The target is a thermonuclease family protein from Alphaproteobacteria, possibly one domain of a longer chain; relatives in this family cut nucleic acids. The binder is a nanobody, a single antibody domain that reaches its target mainly through three loops, CDR1, CDR2 and CDR3. Both chains are numbered sequentially from their first residue.

Target sequence: MILRLTVLLILTSNASLANDRVTVIDGDTIKYGTTRIRLKEIDAPELGQECKNKTTGFTFDCGEKSKKTLLQLMQSRSIRCKYDARDDKYGRKLGTCFAGELNLNAAMISKGWAVTPDGYPSQYRLLEYGAKEAGRGIWETIFIHPREWRKFKK

Starting nanobody: QVQLVESGGGLVQAGGSLRLSCTASGYTRSIDDMAWYRQAPGKERELVAAIFKGGSTIYADSVKGRFTISRDNTKNTVSLQMDSLKPEDTAVYYCNAAADISDLGYLAMFWGQGTQVTVSS

In silico complex, binder last:
């Protein structure tokens, strides 16, 4: 009795999309492999931070919306980051990240799902004021600046 | 590929005037938003003035009433008229533009190489 062993070639679908090792934590933080990266010069609403739409009056989690926006900008594009020499006090890399040619830090500001840090000069100020002028993202809402919201911690 | 070219910088005495100009080339559609930044020695680059697609403007507090930003959309040109100049206005001035160059609904940002403005006392 001859047992025919059929070798099943398992084609692993580990032909990963460029984003396979990238996790979006929130609107200004990603994880690439084991490395946490803070998108420098932007400040996104925190997860659980609420905003109120000026037109509809509905309250929503604008931190989750910001996170989803960053996911959408990344899509299936390759992600690369340029880092500062020093980590922040939490051990995160501070960086400017790109999805293909798209500067993700700038795009989050331009779409209105992040703001520039309060009280500092910023290269993204034109984009932020443009988003505010057009009422994009959180600029169509009543919101607390993420830095101020963190101070009020529930 | 969008390129921004500044002109009009130079040396001027305090109380004098200069007019900076910046033209965007390599782009056939209208630029959305345009601005001037400046960077003095040892300082970070800061926004001086911006003009938006709809024509509204903003100015840094330090230049209000002295500087005027304007644009010519037919030439994709932004200008900065600088009057009553002070030594504190001494800096490299950079043109900055934001334009929707893709179908993704976000604005890409472009910089000029800068033009030196020096105000002597």
């Amino acid at each position: 009795m001859i047992l025919r062993l059929t070798v099943l070639l398992i084609l692993t679908s580990n032909a990963s999309l460029a984003n396979d090792r990238v996790t979006v934590i929130d609107g200004d933080t990603i994880k690439y492999g084991t490395t946490r990266i803070r998108l420098k010069e932007i400040d996104a609403p925190e997860l659980g931070q609420e905003c109120k739409n000026k037109t509809t009056g509905f309250t929503f989690d604008c931190g989750e919306k910001s996170k989803k926006t960053l996911l959408q900008l990344m899509q299936s594009r390759s992600i690369r980051c340029k880092y500062d020499a020093r980590d922040d006090k939490y051990g995160r890399k501070l960086g400017t990240c790109f999805a293909g040619e798209l500067n993700l830090n700038a795009a989050m500001i331009s779409k209105g799902w992040a703001v520039t840090p309060d009280g500092y000069p910023s290269q993204y100020r034109l984009l932020e004021y443009g988003a505010k002028e057009a009422g994009r993202g959180i600029w169509e809402t009543i919101f607390i600046h993420p830095r101020e919201w963190r101070k009020f911690k529930k | 590929q969008v390129q921004l070219v500044e002109s009009g910088g130079g040396l001027v005495q305090a109380g004098g005037s200069l007019r900076l100009s910046c033209t965007a080339s390599g782009y056939t559609r209208s630029i959305d938003d345009m601005a001037w930044y400046r960077q003095a020695p040892g300082k970070e680059r800061e926004l001086v003035a911006a003009i938006f697609k709809g024509g509204s403007t903003i100015y840094a507090d330090s230049v209000k009433g002295r500087f005027t930003i304007s644009r010519d959309n037919t030439k994709n040109t932004v200008s900065l008229q600088m009057d009553s100049l002070k030594p504190e206005d001494t800096a490299v001035y950079y043109c900055n533009a934001a334009a929707d160059i893709s179908d993704l609904g976000y604005l890409a940002m472009f910089w000029g190489q800068g033009t030196q403005v020096t105000v002597s006392s």

The site is mostly helical. One part centers on target L126, Y129 and E133; another is formed by target L73, L102, S110 and K111. Greasy side chains dominate, with charges at E133 and K111. In the starting design, CDR1 and CDR2 cover the first part, while CDR3 reaches the second. Framework residues help too: binder Y37 hydrogen-bonds to the target backbone at Q123, R125 and L126.

Every structure and every effect on binding described here is a model's reasonable estimate, not a laboratory measurement.

Each design mutates the best one so far, called the reference.

## S56R/I58Y

Both mutations are in CDR2. S56 hydrogen-bonds to target E133, and I58 rests against target Y129.

Predicted affinity rises sharply, and this design becomes the reference. R56 now forms a salt bridge with E133, and Y58 keeps the contact with Y129. The likely reason is complementary charge at 56 and an aromatic partner for Y129 at 58, though the two effects are not separated.

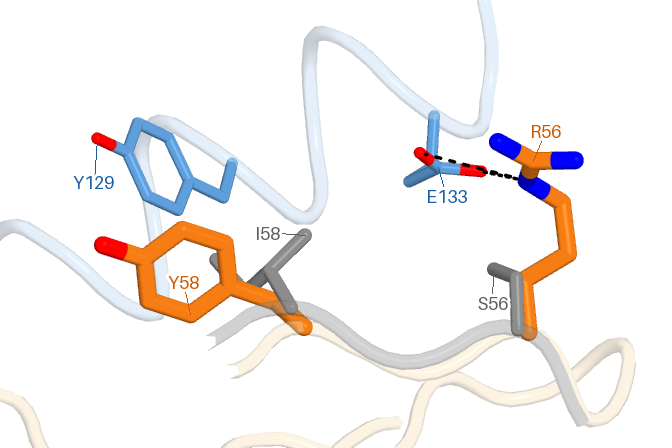
Close-up of S56R and I58Y near target Y129 and E133, with old side chains gray, new ones orange and target residues blue. Each close-up shows one of several predicted models, with close polar atoms joined by dashes; some don't hold up in repeat predictions, and the text doesn't count them.

## A35S/L107S

A35, in CDR1, sits against target L126. L107, in CDR3, makes a hydrogen bond from its backbone to target S110.

This design is far less likely to bind, by the model, so the reference stands. S35 still meets L126, but S107 only grazes S110 and L127, and binder N96 loses its contact with L126. Perhaps the added polarity suits this greasy surface poorly; which serine matters more is unknown.

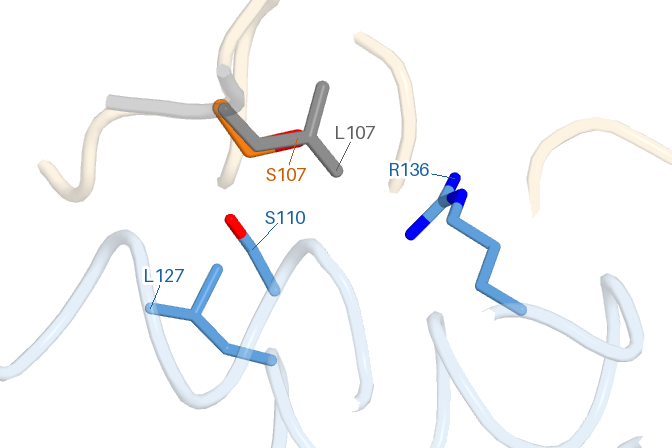
Close-up of L107S near target S110, L127 and R136.

## R56A/A98Y/L107F

R56 holds the salt bridge with target E133. In CDR3, A98 lightly brushes target L126 and L127, and L107 keeps its backbone hydrogen bond to S110.

The design ranks much worse and is set aside. The model settles on no clear pose, so there are no new contacts to interpret. Removing the positive charge opposite E133 is a plausible cost, but the two bulkier CDR3 side chains may also contribute.

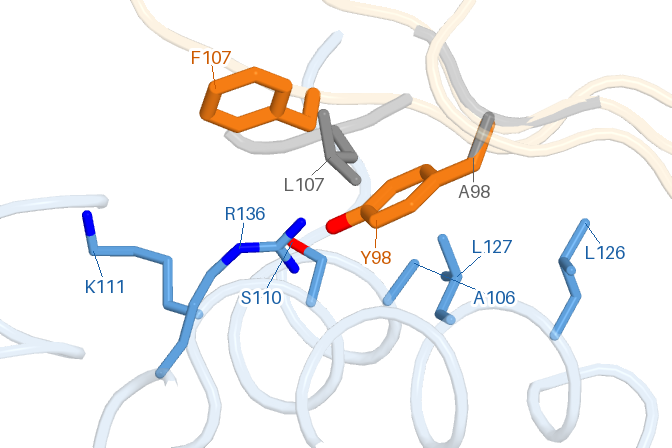
Close-up of A98Y and L107F laid onto the earlier design's pose, near target L126, L127, S110 and A106.

## Y58E/G105P/Y106L

Y58 sits against target Y129. In CDR3, G105 skims target K111, while Y106 covers target L73, L102 and K111.

Computed binding goes down steeply; the reference is kept. E58 still lies against Y129 and P105 gains contact with L73 and L102, but L106 scarcely reaches L102. Binder Y37 and N96 also lose L126, and F52 loses E133. Losing two aromatic rings probably hurts, although P105 cannot be ruled out.

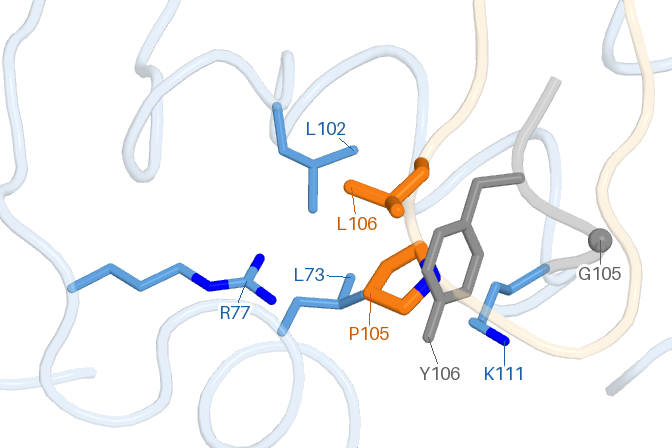
Close-up of G105P and Y106L with the old binder laid onto the new pose, near target L73, L102 and K111.

## A35Y/Y106Q

A35 is the small CDR1 residue against target L126. Y106 is the CDR3 ring over target L73, L102 and K111.

By the score, this design is greatly inferior, and the reference does not change. No pose emerges with confidence. Y35 is much larger than alanine, and Q106 puts a polar chain where a ring had been; either could be to blame.

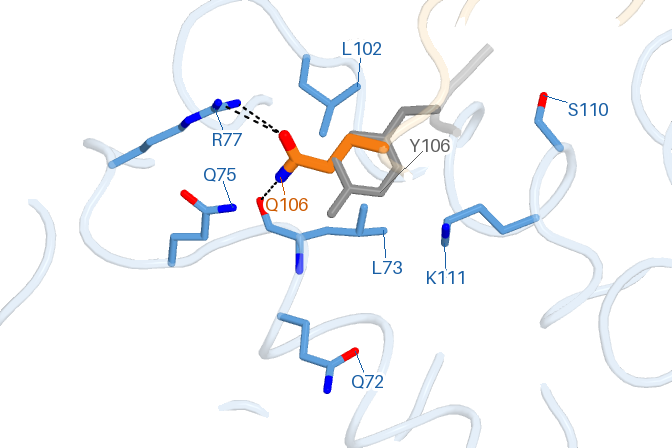
Close-up of Y106Q near target L73, L102, S110 and K111.

## A97H/A108I

Both positions are in CDR3. A97 makes only slight contact with target L126, and A108 has no steady contact with the target.

Predicted affinity rises, and the design becomes the new reference. Yet neither H97 nor I108 holds a steady contact. The changes appear around them: binder D100 gains a salt bridge with target K111 and a hydrogen bond to S110, and A98 settles on L126. Meanwhile, Y106 leaves L73 and L102, and Y37 loses its bond to the R125 backbone. The contacts do not show which mutation helps.

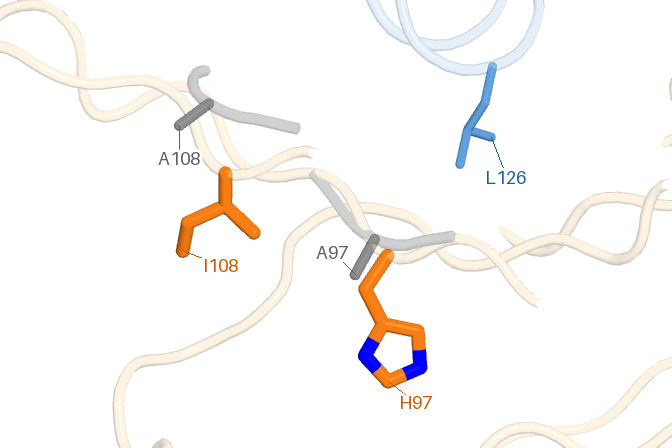
Close-up of A97H and A108I near target L126.

## Y58V/S102F

Y58 rests against target Y129. In the current reference, binder S102 touches target L102 and hydrogen-bonds to target K111.

The design ranks far worse, and the reference remains. V58 still touches Y129, while F102 lies against S110 and K111 without the old hydrogen bond. Binder Y37 and N96 lose L126, and D100 loses its bond to S110. The missing ring at 58 and the lost polar contact at 102 are both reasonable suspects.

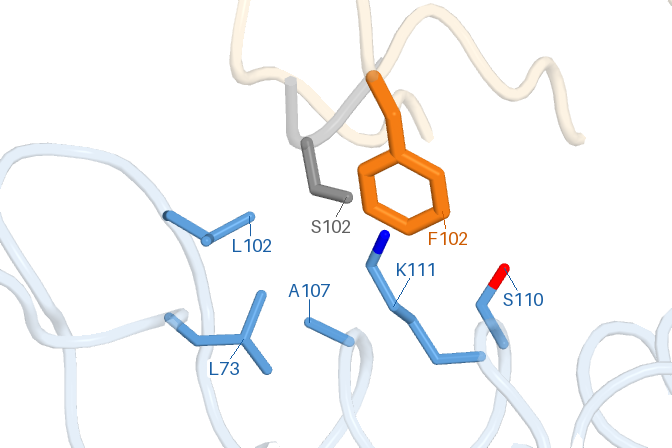
Close-up of S102F near target L102, S110 and K111.

## L107F/M109S

In this reference, L107 sits against target A106 and L127. M109, also in CDR3, touches target Y124 and L127.

Computed binding falls a long way, so neither mutation is kept. The model offers no dependable pose. S109 is small and polar where M109 was long and greasy, which may weaken the contact with Y124 and L127; the larger F107 may add to the problem.

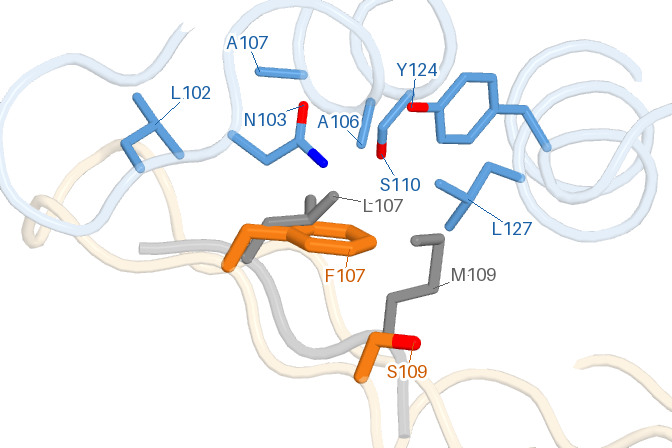
Close-up of L107F and M109S near target A106, Y124 and L127.

## D33V/Y106V

D33, in CDR1, lies against target L126. Y106 currently touches target E101.

This design is much less likely to bind, according to the model, and the reference holds. Its pose is unclear. V106 lacks the tyrosine's ring, and V33 lacks the aspartate's charge. Either loss could matter, and the pair does not tell them apart.

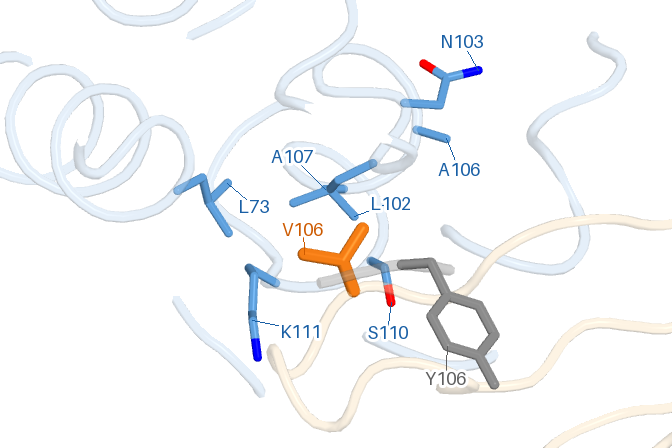
Close-up of Y106V laid onto the earlier design's pose, near target L73, L102 and K111.

## N96L/L104P

N96, in CDR3, sits against target L126. L104 makes slight contact with target R77.

The outcome is a large drop in predicted affinity, and the reference stays. L96 still covers L126, and F52 now joins it there. P104 only skims K111, however, while A98 leaves L126 and D100 loses both S110 and K111. A greasier residue at 96 does not obviously pay, but P104 may be the cause.

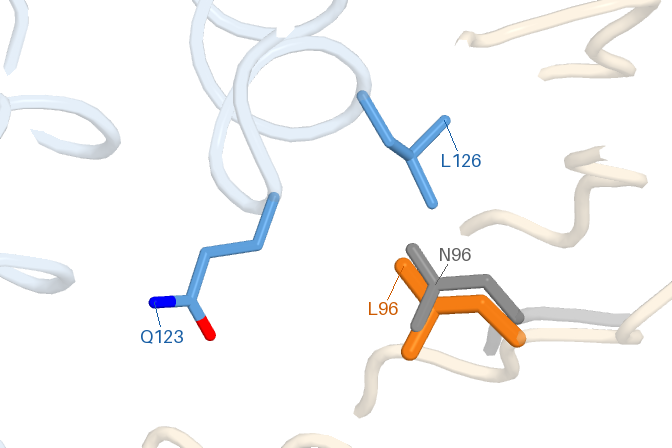
Close-up of N96L near target Q123 and L126.

## R56K/L104Y/G105Q

R56 pairs with target E133, L104 skims target R77, and G105 forms a backbone-to-backbone hydrogen bond with target L102.

By the score, the design is inferior, though not drastically, and it is not adopted. K56 keeps the salt bridge. Y104 gains L73, S110 and K111, including a hydrogen bond to the K111 backbone, but Q105 merely grazes R77. Binder S102 loses target L102 and K111, and Y106 loses E101. Y104's larger surface apparently does not offset these losses.

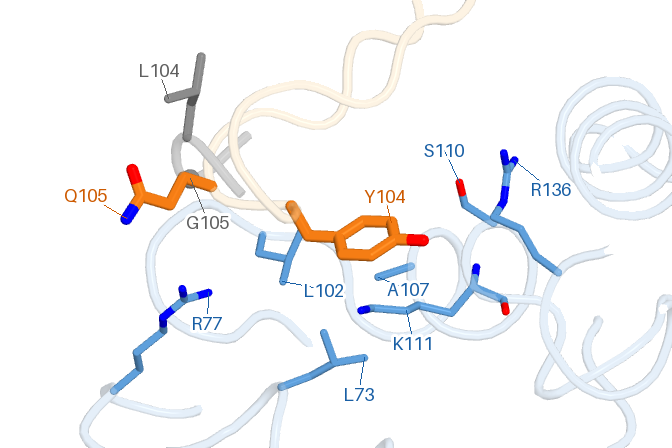
Close-up of L104Y and G105Q with the old binder laid onto the new pose, near target L73, L102, S110 and K111.

## D33M/A35I

Both CDR1 residues, D33 and A35, rest against target L126.

Predicted affinity drops severely, leaving the reference in place. No reliable pose appears. M33 and I35 are both greasy, like L126, but they are also bulkier than the residues they replace; crowding is a possible explanation.

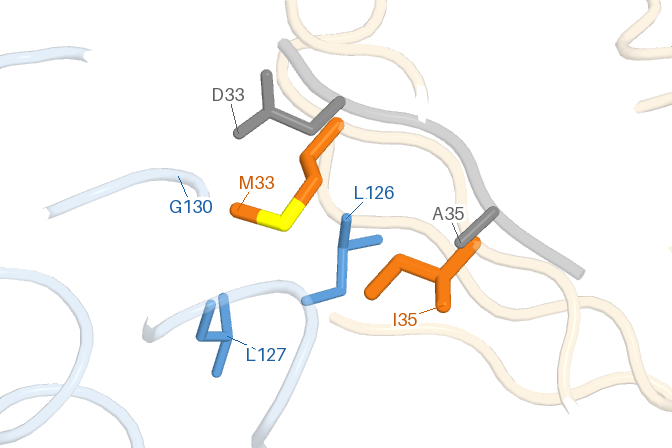
Close-up of D33M and A35I laid onto the earlier design's pose, near target L126, L127 and G130.

## H97A/Y106F/L107P

H97 has no steady target contact, so H97A restores the starting residue there. Y106 touches target E101, and L107 rests against target A106 and L127.

The design ranks better and takes over as the reference. F106 now covers L73, L102, A107 and K111. P107 makes a backbone hydrogen bond to S110 and touches R136, and Y37 regains its bond to the R125 backbone. D100 loses S110 and K111, and A98 loses L126. A greasy ring suits the L73 and L102 surface, which may explain part of the gain.

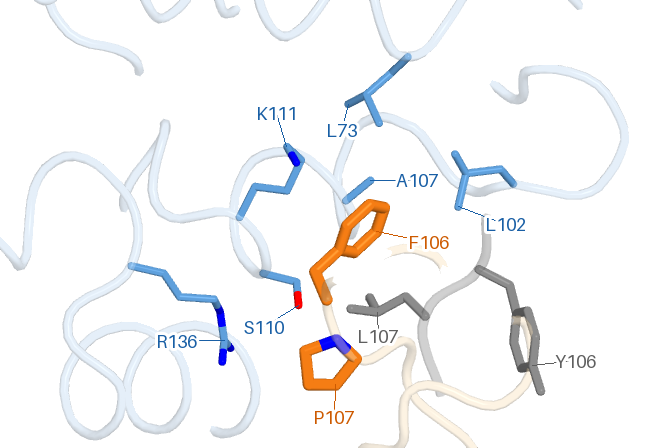
Close-up of Y106F and L107P with the old binder laid onto the new pose, near target L73, L102, S110 and R136.

## Y58V/S102G

Y58 lies against target Y129. In this reference, S102 has no steady target contact.

Computed binding goes down by a large margin, and the reference is retained. V58 still touches Y129, and G102 touches nothing steadily. P107 gains A107, S110 and L127, but Y37 loses the R125 backbone, N96 loses L126 and F106 loses L73. The loss of the aromatic ring at 58 is the likelier cause, though S102G is not excluded.

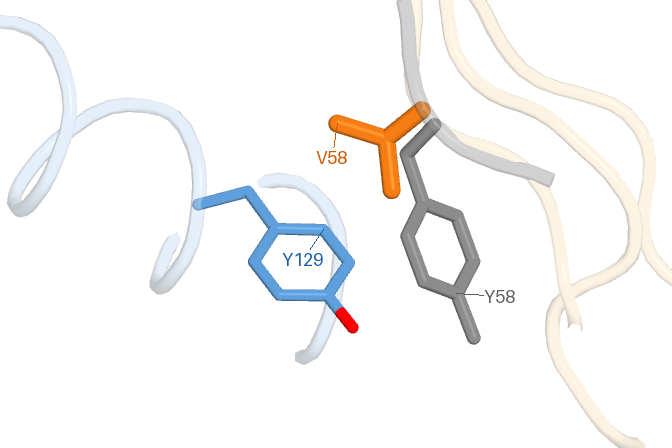
Close-up of Y58V near target Y129.

## F52L/G54S/M109L

In CDR2, F52 covers target Y129, G130 and E133, while G54 makes no steady contact. M109 sits against target Y124 and L127.

Predicted affinity is essentially unchanged, so the reference stays. L52 gives up G130, S54 gains a hydrogen bond to E133, and L109 adds L126. Binder A50 also reaches Y129, but N96 loses L126 and P107 loses R136. Gains and losses seem to balance.

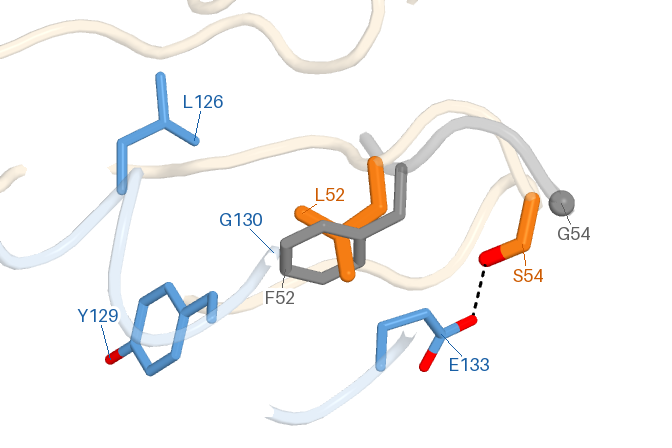
Close-up of F52L and G54S near target Y129, G130 and E133.

## N96I/F106A

N96 rests against target L126. F106 covers target L73, L102, A107 and K111.

The model ranks this design worse, and the reference is unchanged. I96 keeps L126, but A106 retains only A107 and K111. L104 moves onto L73 and Q75 and bonds to K111 through its backbone, while D33 loses L126, Y37 the R125 backbone and W111 Q123. The small A106 probably cannot replace the ring's coverage, though N96I may contribute.

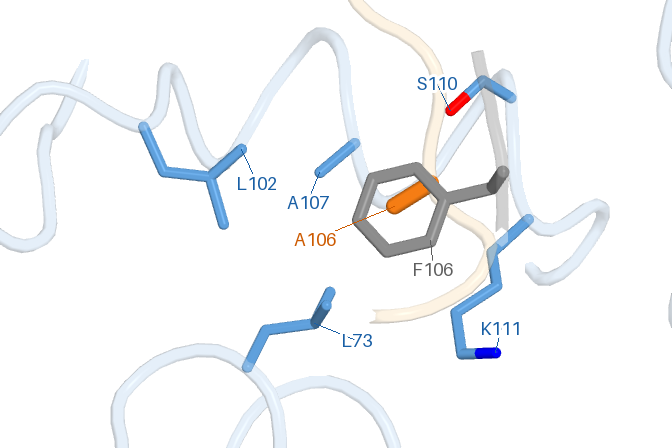
Close-up of F106A near target L73, L102, A107 and K111.

## The best design and what this target wants

The overall best is the H97A/Y106F/L107P design, which also carries R56, Y58 and I108 from earlier references. It ranks far better than the starting nanobody, and its predicted interface is confident.

Final sequence: QVQLVESGGGLVQAGGSLRLSCTASGYTRSIDDMAWYRQAPGKERELVAAIFKGGRTYYADSVKGRFTISRDNTKNTVSLQMDSLKPEDTAVYYCNAAADISDLGFPIMFWGQGTQVTVSS

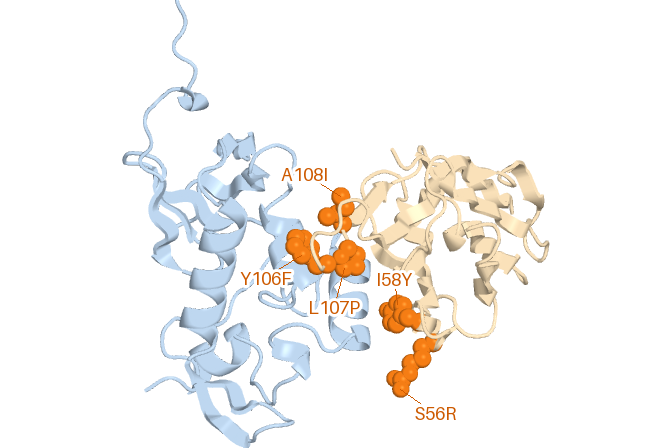
The whole final complex, with the target pale blue, the binder pale orange and the side chains that differ from the start shown as orange spheres.

The predictions favor a positive side chain at 56, facing target E133, and an aromatic one at 58, against Y129. Arginine and tyrosine serve in the best design; every design that removes either ranks worse, always alongside other mutations.

At 106, they favor an aromatic ring over target L73 and L102. Leucine, glutamine, valine and alanine all appear in losing designs. At 107, proline belongs to a winning combination, whereas serine and phenylalanine do not.

Near target L126, the safest choices are the original D33, small A35 and N96: every replacement tried appears in a losing design, even the greasy ones. At 109, a greasy side chain looks suitable: leucine is tolerated, while serine appears in a design that ranks far worse. I108 is worth keeping, although its contacts do not explain why.

Avoid trading the 56 charge or the 58 and 106 rings for small or mismatched side chains, and avoid bulk at 35. Because mutations were tested together, these remain preferences of the model, not proven effects of single residues.